Researcher: The target is a glutaredoxin domain-containing protein from Paenibacillus, and the starting design is a 93-residue minibinder.

Target sequence: MKIITVYTMPNCVYCTRIKEWLMENQIKYKEVGSNEIVDTDLIDTIQGFPFTIVKEENGDEHTVLGFNIDMLQKLI

Starting design: QDELDRILDEAEENGEDAEEVGERLVEAVEERVDNDPNFSESDLERIMERYSRYYTRENGLGEDAEEEEEGGAIRMPAYLKLLKLRAKLKALR

This is the structural model for those sequences.
């Protein structure tokens, strides 16, 4: 079972669009707002918003920057 | 009136560059985190939300943005610095 986490910020058009796409395609995900992030190593990894981490059952993690549907479709 | 709000008020009035405004906010927040024990996480979160609204509006990245859908991301270096300052504030308090 894959765990999909989308990190968002306020007032973010691309964050809205990625959430809409995930919901339209019935993909289960967690949203974490930027105000909830306390891990500085995570903050150092984030290059912008939205920022998606797909964690595989075997522990592999993949990151997607932005509203990049082509890449999300390959990982989901 | 709070100095952080005054920075944003002046930016909105004068149409200042959003990245430059962000760096001024970072500098002011750094001082507040170090020197004002009453400055809270919620105070900083409010300023960060206000800054994000200014940044996206001034750069045409708001809800009505006409940018292409694929690959679009909001990259705000100063906002990321503010996130790290918020993490520092949480640890100090």

How does the binder sit?

Modeller: All structures and outcomes here are computed predictions, not measurements. The binder uses two helices and the loop between them. On helix 3, Ser52 hydrogen-bonds to target Asn11. In the loop, Ile74 lies against target Met9, Cys12 and Tyr14 and pairs its backbone with that of target Phe49. On helix 4, Tyr79, Leu80 and Leu83 gather around that same phenylalanine, while Lys84 forms a salt bridge with target Asp44.

Researcher: Tell me if the binder replacement Glu49Tyr compromises binding.

Modeller: No, predicted binding is intact. The helix 3 glutamate touches target Pro10 and has a backbone hydrogen bond to target Asn11. Tyrosine rests against both without that bond, and the binder's loop gains contacts with target Asn11 and Val13. These changes may offset each other, and the starting design stays.

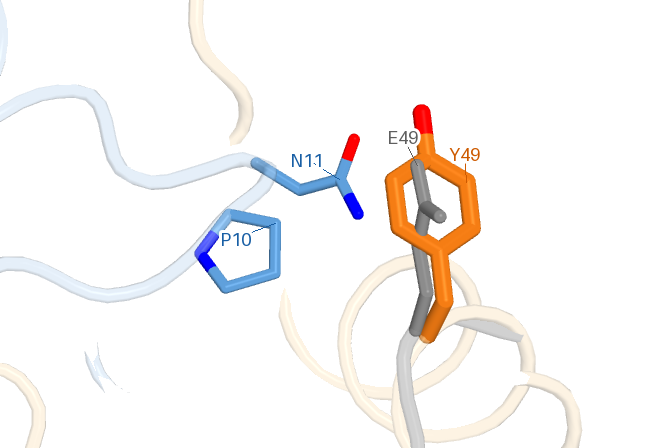
Glu49Tyr beside target Pro10 and Asn11, with the old side chain gray, the new one orange and target residues blue. Here and below, any dashes link polar atoms that lie close in one sampled model; only those that persist from model to model count as bonds in the text.

Researcher: Should Ser52Phe go into affinity maturation?

Modeller: No; it seems to undermine predicted binding. The serine's hydrogen bond to target Asn11 gives way to a ring lying on target Met9 and Pro10, and binder Glu49, Arg53 and Leu83 each lose a contact. Hydrophobic bulk appears to be a poor exchange for a small polar group here.

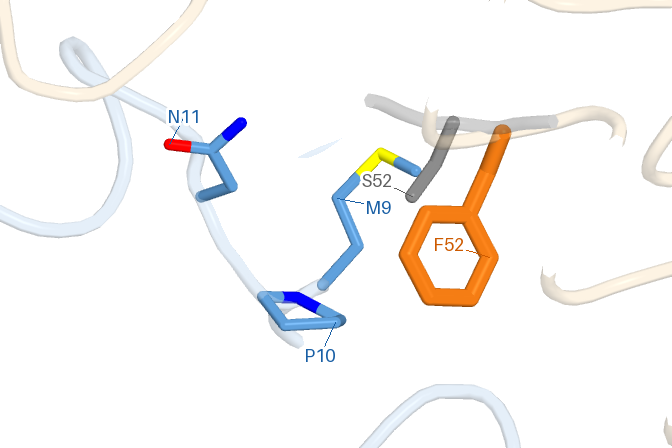
Ser52Phe with target Met9, Pro10 and Asn11.

Researcher: Classify the effect of Arg75Lys on affinity: enhancing, neutral or detrimental?

Modeller: Enhancing, in the prediction. Both side chains are positive, and from this loop position both only graze target Gln47, Gly48 and Leu65, so the contacts don't explain the gain. This candidate becomes the best design so far.

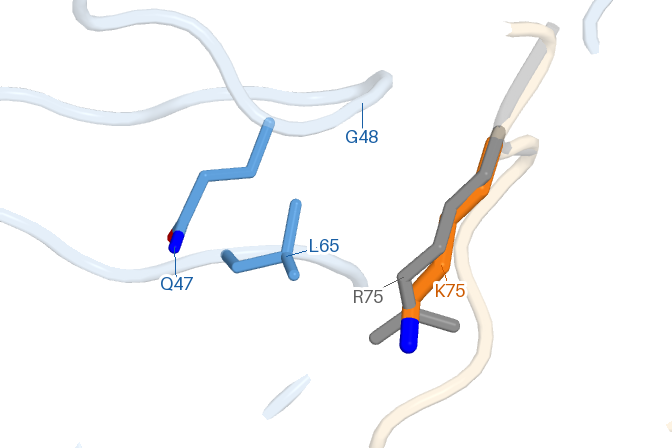
Arg75Lys near target Gln47, Gly48 and Leu65.

Researcher: What are Glu49Val and Gly71Asp together likely to do to binding?

Modeller: They're predicted to enhance it, and both are kept. In the Lys75 design, binder Glu49 hardly reaches target Pro10 and Asn11; valine settles on the proline and has a backbone hydrogen bond to the asparagine. Binder Glu45 also regains contact with target Asn35. In the loop, Asp71 loses the glycine's backbone bond to target Phe67. A compact nonpolar side chain plausibly suits the proline ring, but neither replacement can be credited alone.

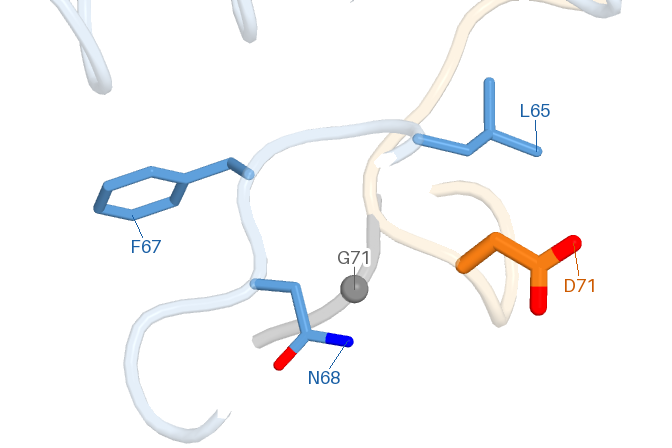
Gly71Asp with target Leu65, Phe67 and Asn68.

Researcher: Tell me if Ala87Val compromises binding.

Modeller: It doesn't; it strengthens predicted binding. On helix 4, alanine touches target Val38, while valine also reaches target Thr40. Its extra methyl groups probably fill space at the edge of the interface. The best design so far now carries Val49, Asp71, Lys75 and Val87.

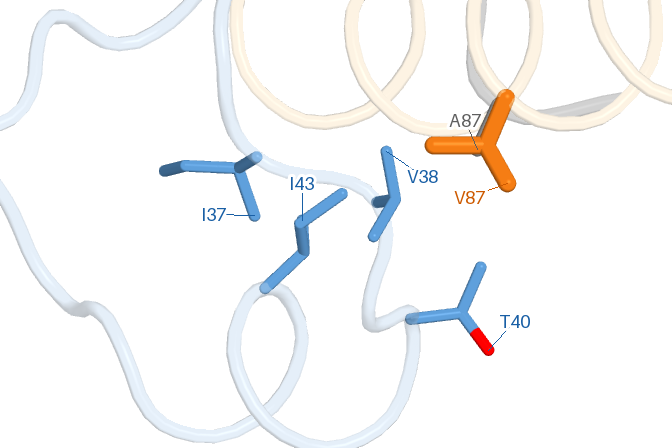
Ala87Val with target Ile37, Val38, Thr40 and Ile43.

Researcher: Should Ala28Val be carried forward?

Modeller: It's optional; modelled binding seems unaffected. Neither residue at this helix 2 position keeps contact with the target. Binder Glu70 picks up a contact with target Tyr14, to no evident benefit, and alanine stays.

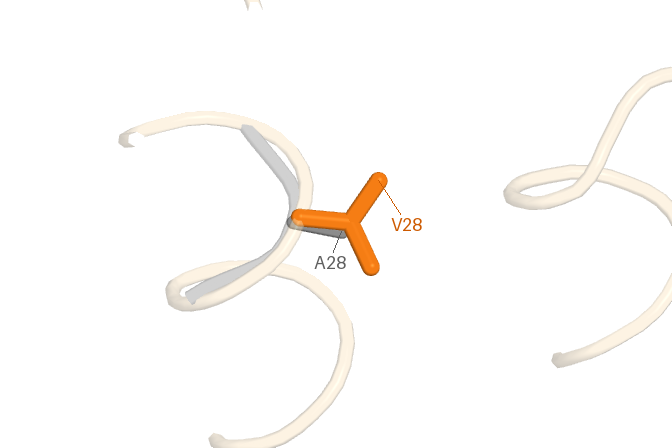
Ala28Val, with no target residue close enough to draw.

Researcher: How would you classify Arg86Tyr with Val87Ala: enhancing, neutral or detrimental?

Modeller: Detrimental to predicted affinity, so neither is kept. Tyrosine still touches target Asn35 but lacks the arginine's hydrogen bond to its backbone. Alanine only brushes target Val38 and Thr40, where valine sits snugly, and binder Lys90 leaves target Val38 to bond with the Asn35 backbone. Undoing the helpful valine probably contributes, though the tyrosine's share is unknown.

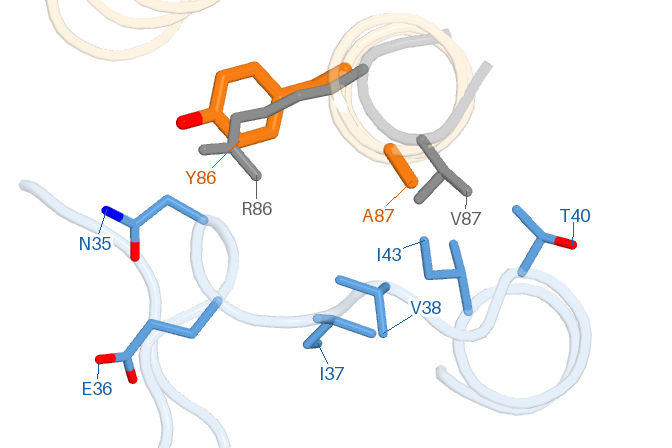
Arg86Tyr and Val87Ala with target residues including Asn35, Val38 and Thr40.

Researcher: What's Glu58Arg likely to do to binding?

Modeller: Likely nothing, by the prediction. It reverses a charge on helix 3, but neither side chain has a lasting contact with the target, which may be why it is tolerated. Glutamate stays.

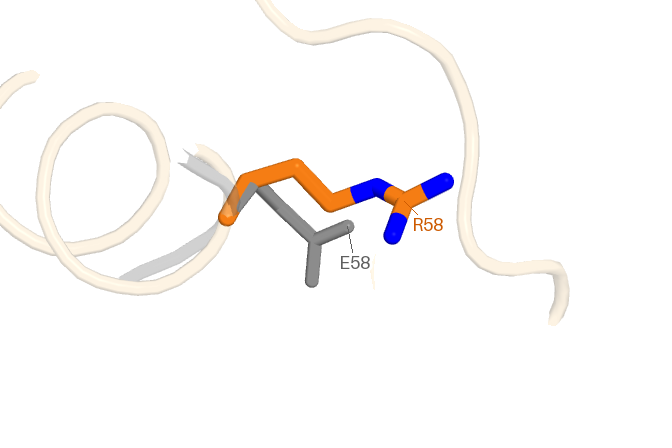
Glu58Arg, with no target residue within drawing distance.

Researcher: Tell me if Leu44Phe with Glu67Pro compromises binding.

Modeller: Yes, predicted binding is compromised, and the pair is dropped. Binder position 44 has no stable target contact either way. Proline touches target Val13, Tyr14 and Arg17 but cannot keep the glutamate's salt bridge to that arginine. Binder Thr56 and Leu61 gain contacts, while Val49, Ala65 and Ile74 each lose one. Proline's constrained backbone may reshape the loop, although the phenylalanine could also matter.

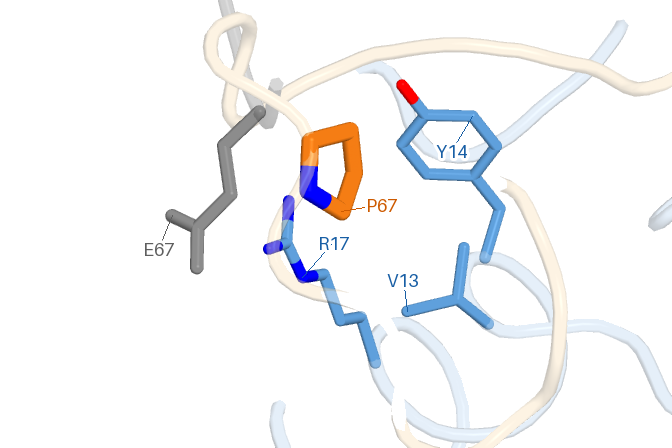
Glu67Pro with target Val13, Tyr14 and Arg17, the old binder overlaid on the new pose.

Researcher: Should Ala28Val and Ala78Glu go into affinity maturation together?

Modeller: They're optional; computed binding seems unchanged. These positions, on binder helices 2 and 4, have no consistent partner on the target before or after. Even a helix that binds can have positions that tolerate change. Neither replacement is adopted.

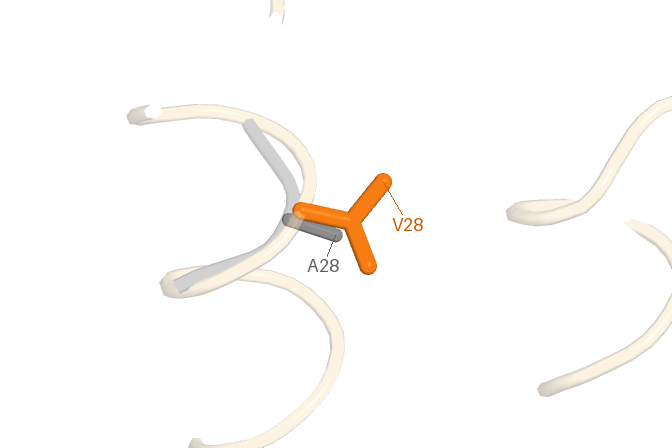
The Ala28Val replacement of this pair, with no target residue near enough to show.

Researcher: Classify Glu68Asp: enhancing, neutral or detrimental?

Modeller: Neutral, as modelled. The loop side chain gets shorter and keeps its negative charge. Neither version holds on to the target, so there is presumably little to lose, and glutamate remains.

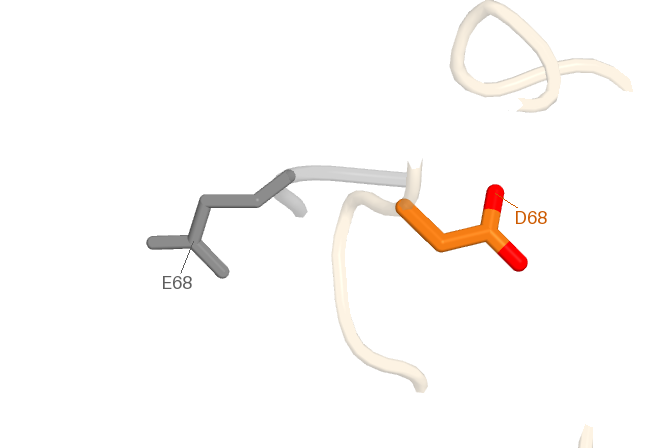
Glu68Asp, with no target residue close enough to appear.

Researcher: What's Leu83Phe likely to do to binding?

Modeller: It's predicted to diminish it greatly, so leucine stays. Both helix 4 residues contact target Ser34, Ile43 and Phe49. With phenylalanine, binder Arg86 gains a hydrogen bond to the target Ser34 backbone, but binder Glu45 loses its hydrogen bond and packing with target Asn35. The ring may be too large for this site, disturbing how the helices sit.

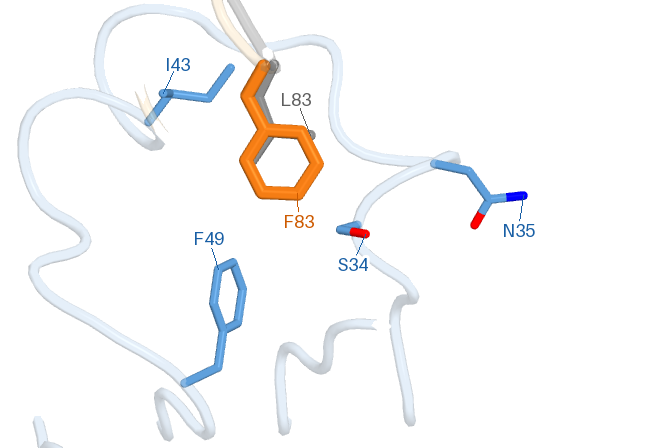
Leu83Phe with target Ser34, Asn35, Ile43 and Phe49.

Researcher: Tell me if Ser52Asp compromises binding.

Modeller: Yes, severely in the prediction, and it is rejected. Aspartate touches target Met9 in place of the serine's hydrogen bond to target Asn11. Binder Val49 also loses its hold on target Pro10 and Asn11. A charged carboxylate cannot donate a hydrogen bond as a hydroxyl can, which may unsettle this part of helix 3.

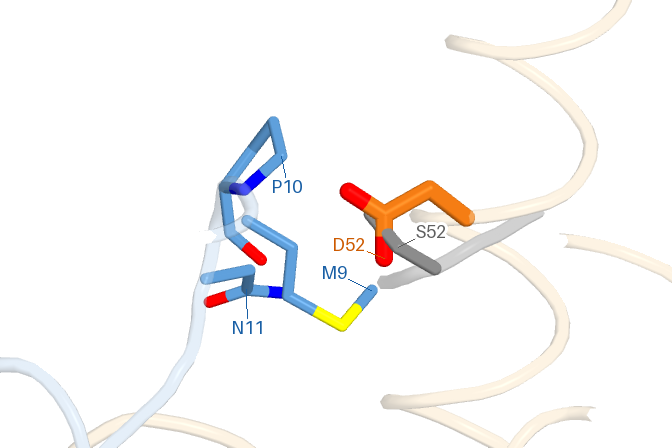
Ser52Asp beside target Met9, Pro10 and Asn11.

Researcher: Should Glu63Ile be carried forward?

Modeller: No; it seems to weaken predicted binding. The loop glutamate has a backbone hydrogen bond to target Arg17, whereas isoleucine merely skims target Val13. Since the lost bond involves the backbone, the branched side chain may act by changing the loop's shape.

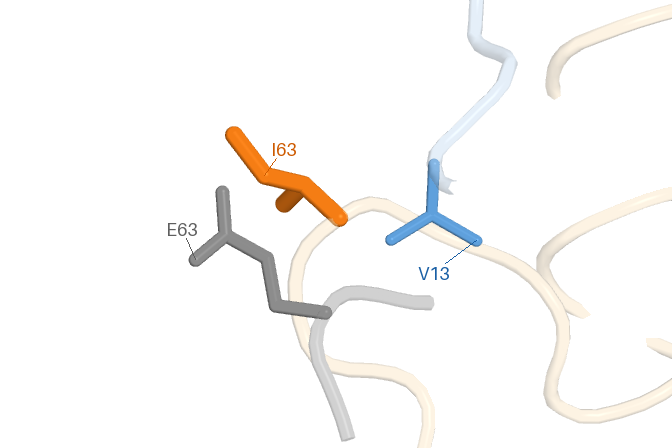
Glu63Ile near target Val13.

Researcher: Is Ser52Glu with Glu66Gly enhancing, neutral or detrimental?

Modeller: Strongly detrimental to predicted affinity, and neither is kept. Binder Glu52 lies on target Pro10 without the serine's bond to target Asn11, and Gly66 loses a backbone hydrogen bond to target Tyr14. Binder Val49 again loses its contacts, and Glu45 its packing against target Asn35. The resemblance to Ser52Asp points toward position 52, but glycine could also loosen the loop.

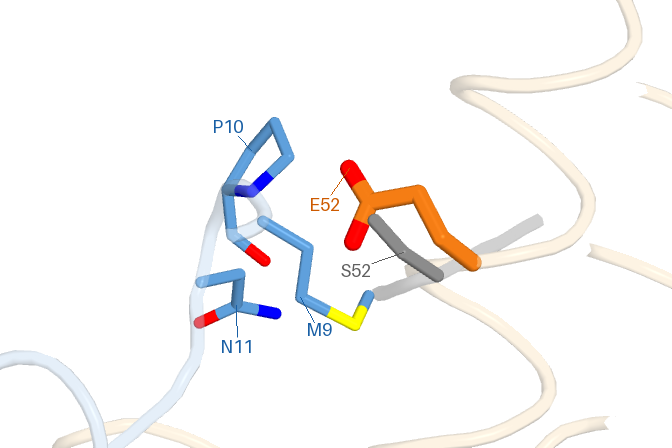
Ser52Glu with target Met9, Pro10 and Asn11.

Researcher: What's Leu83Ile likely to do to binding?

Modeller: Likely nothing, according to the prediction. Isoleucine keeps the leucine's contacts with target Ser34, Ile43 and Phe49. Set beside the phenylalanine result, this suggests that size and aliphatic character matter more than where the chain branches. Leucine remains.

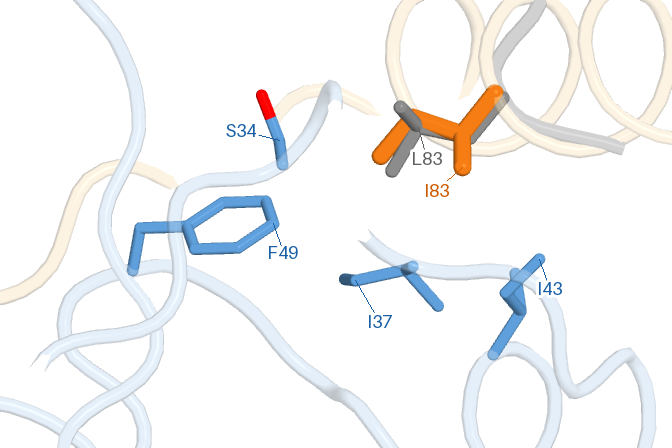
Leu83Ile with target Ser34, Ile37, Ile43 and Phe49.

Researcher: Tell me if Lys75Arg with Arg86Leu compromises binding.

Modeller: No, predicted binding is intact. Binder position 75 still only grazes the target. Leucine touches target Asn35 without the arginine's bond to its backbone; binder Lys90 takes up such a bond and leaves target Val38, while binder Glu45 loses its hydrogen bond to that asparagine. The contacts don't explain why undoing the helpful Lys75 costs nothing overall in this pair. The best design so far stands.

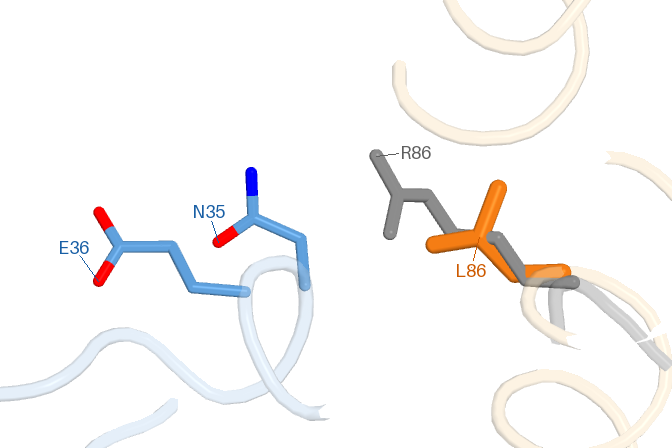
Arg86Leu beside target Asn35 and Glu36.

Researcher: Should Glu67Asn go into affinity maturation?

Modeller: It's optional; predicted binding seems unaffected, and glutamate stays. Asparagine gives up the salt bridge to target Arg17 and only brushes that residue and target Tyr14. The bridge therefore looks dispensable, and its loss alone probably doesn't explain the earlier candidate containing Glu67Pro.

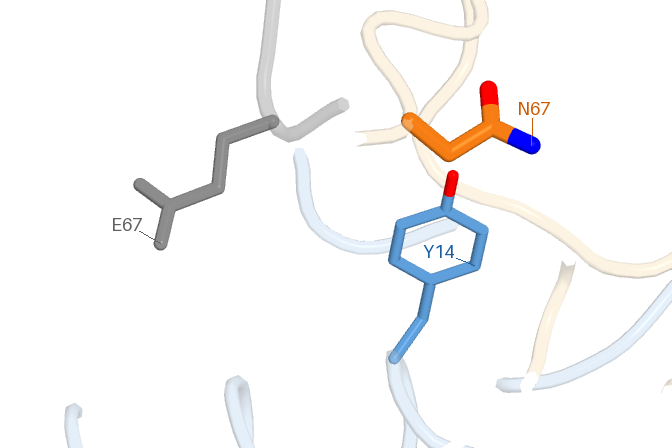
Glu67Asn near target Tyr14, the old binder overlaid on the new pose.

Researcher: Which design is best overall?

Modeller: The one carrying Glu49Val, Gly71Asp, Arg75Lys and Ala87Val. It is predicted to bind far better than the start, and its interface is modelled with confidence.

Final design: QDELDRILDEAEENGEDAEEVGERLVEAVEERVDNDPNFSESDLERIMVRYSRYYTRENGLGEDAEEEEEDGAIKMPAYLKLLKLRVKLKALR

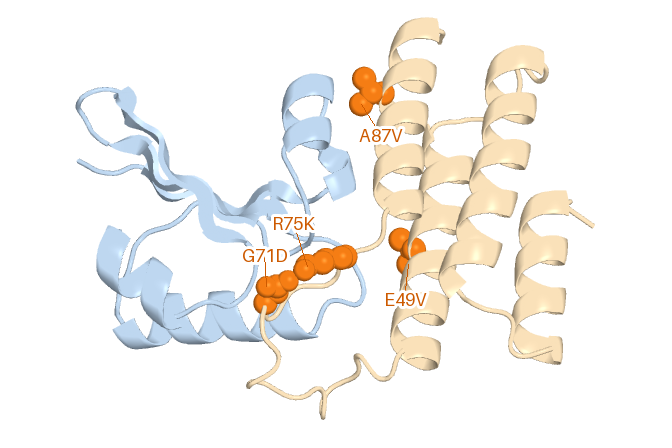
The whole final complex, with the target pale blue, the binder pale orange and side chains that differ from the start as orange spheres.

Researcher: What does this target want from a binder?

Modeller: The predictions favor closely fitted aliphatic side chains on helix 4: leucine or isoleucine at 83, against target Ile43 and Phe49, and valine at 87, against target Val38 and Thr40. On helix 3 they favor a small hydroxyl at 52, since every alternative to serine loses the bond to target Asn11 and fares worse. They also favor Lys75, for no visible reason, and Val49 with Asp71 as a pair.

Binder Ile74, Tyr79 and Leu80 supply further hydrophobic contact and Lys84 a salt bridge, though no candidate tests them. Replacements at binder positions 28, 58, 68 and 78, which lack lasting contacts, appear to offer little.

The predictions argue most strongly against phenylalanine at 83 and an acidic residue at 52. They also disfavor phenylalanine at 52 and isoleucine at 63, and suggest caution with proline or glycine in the loop beside target Tyr14 and Arg17, although those two appear only alongside other replacements.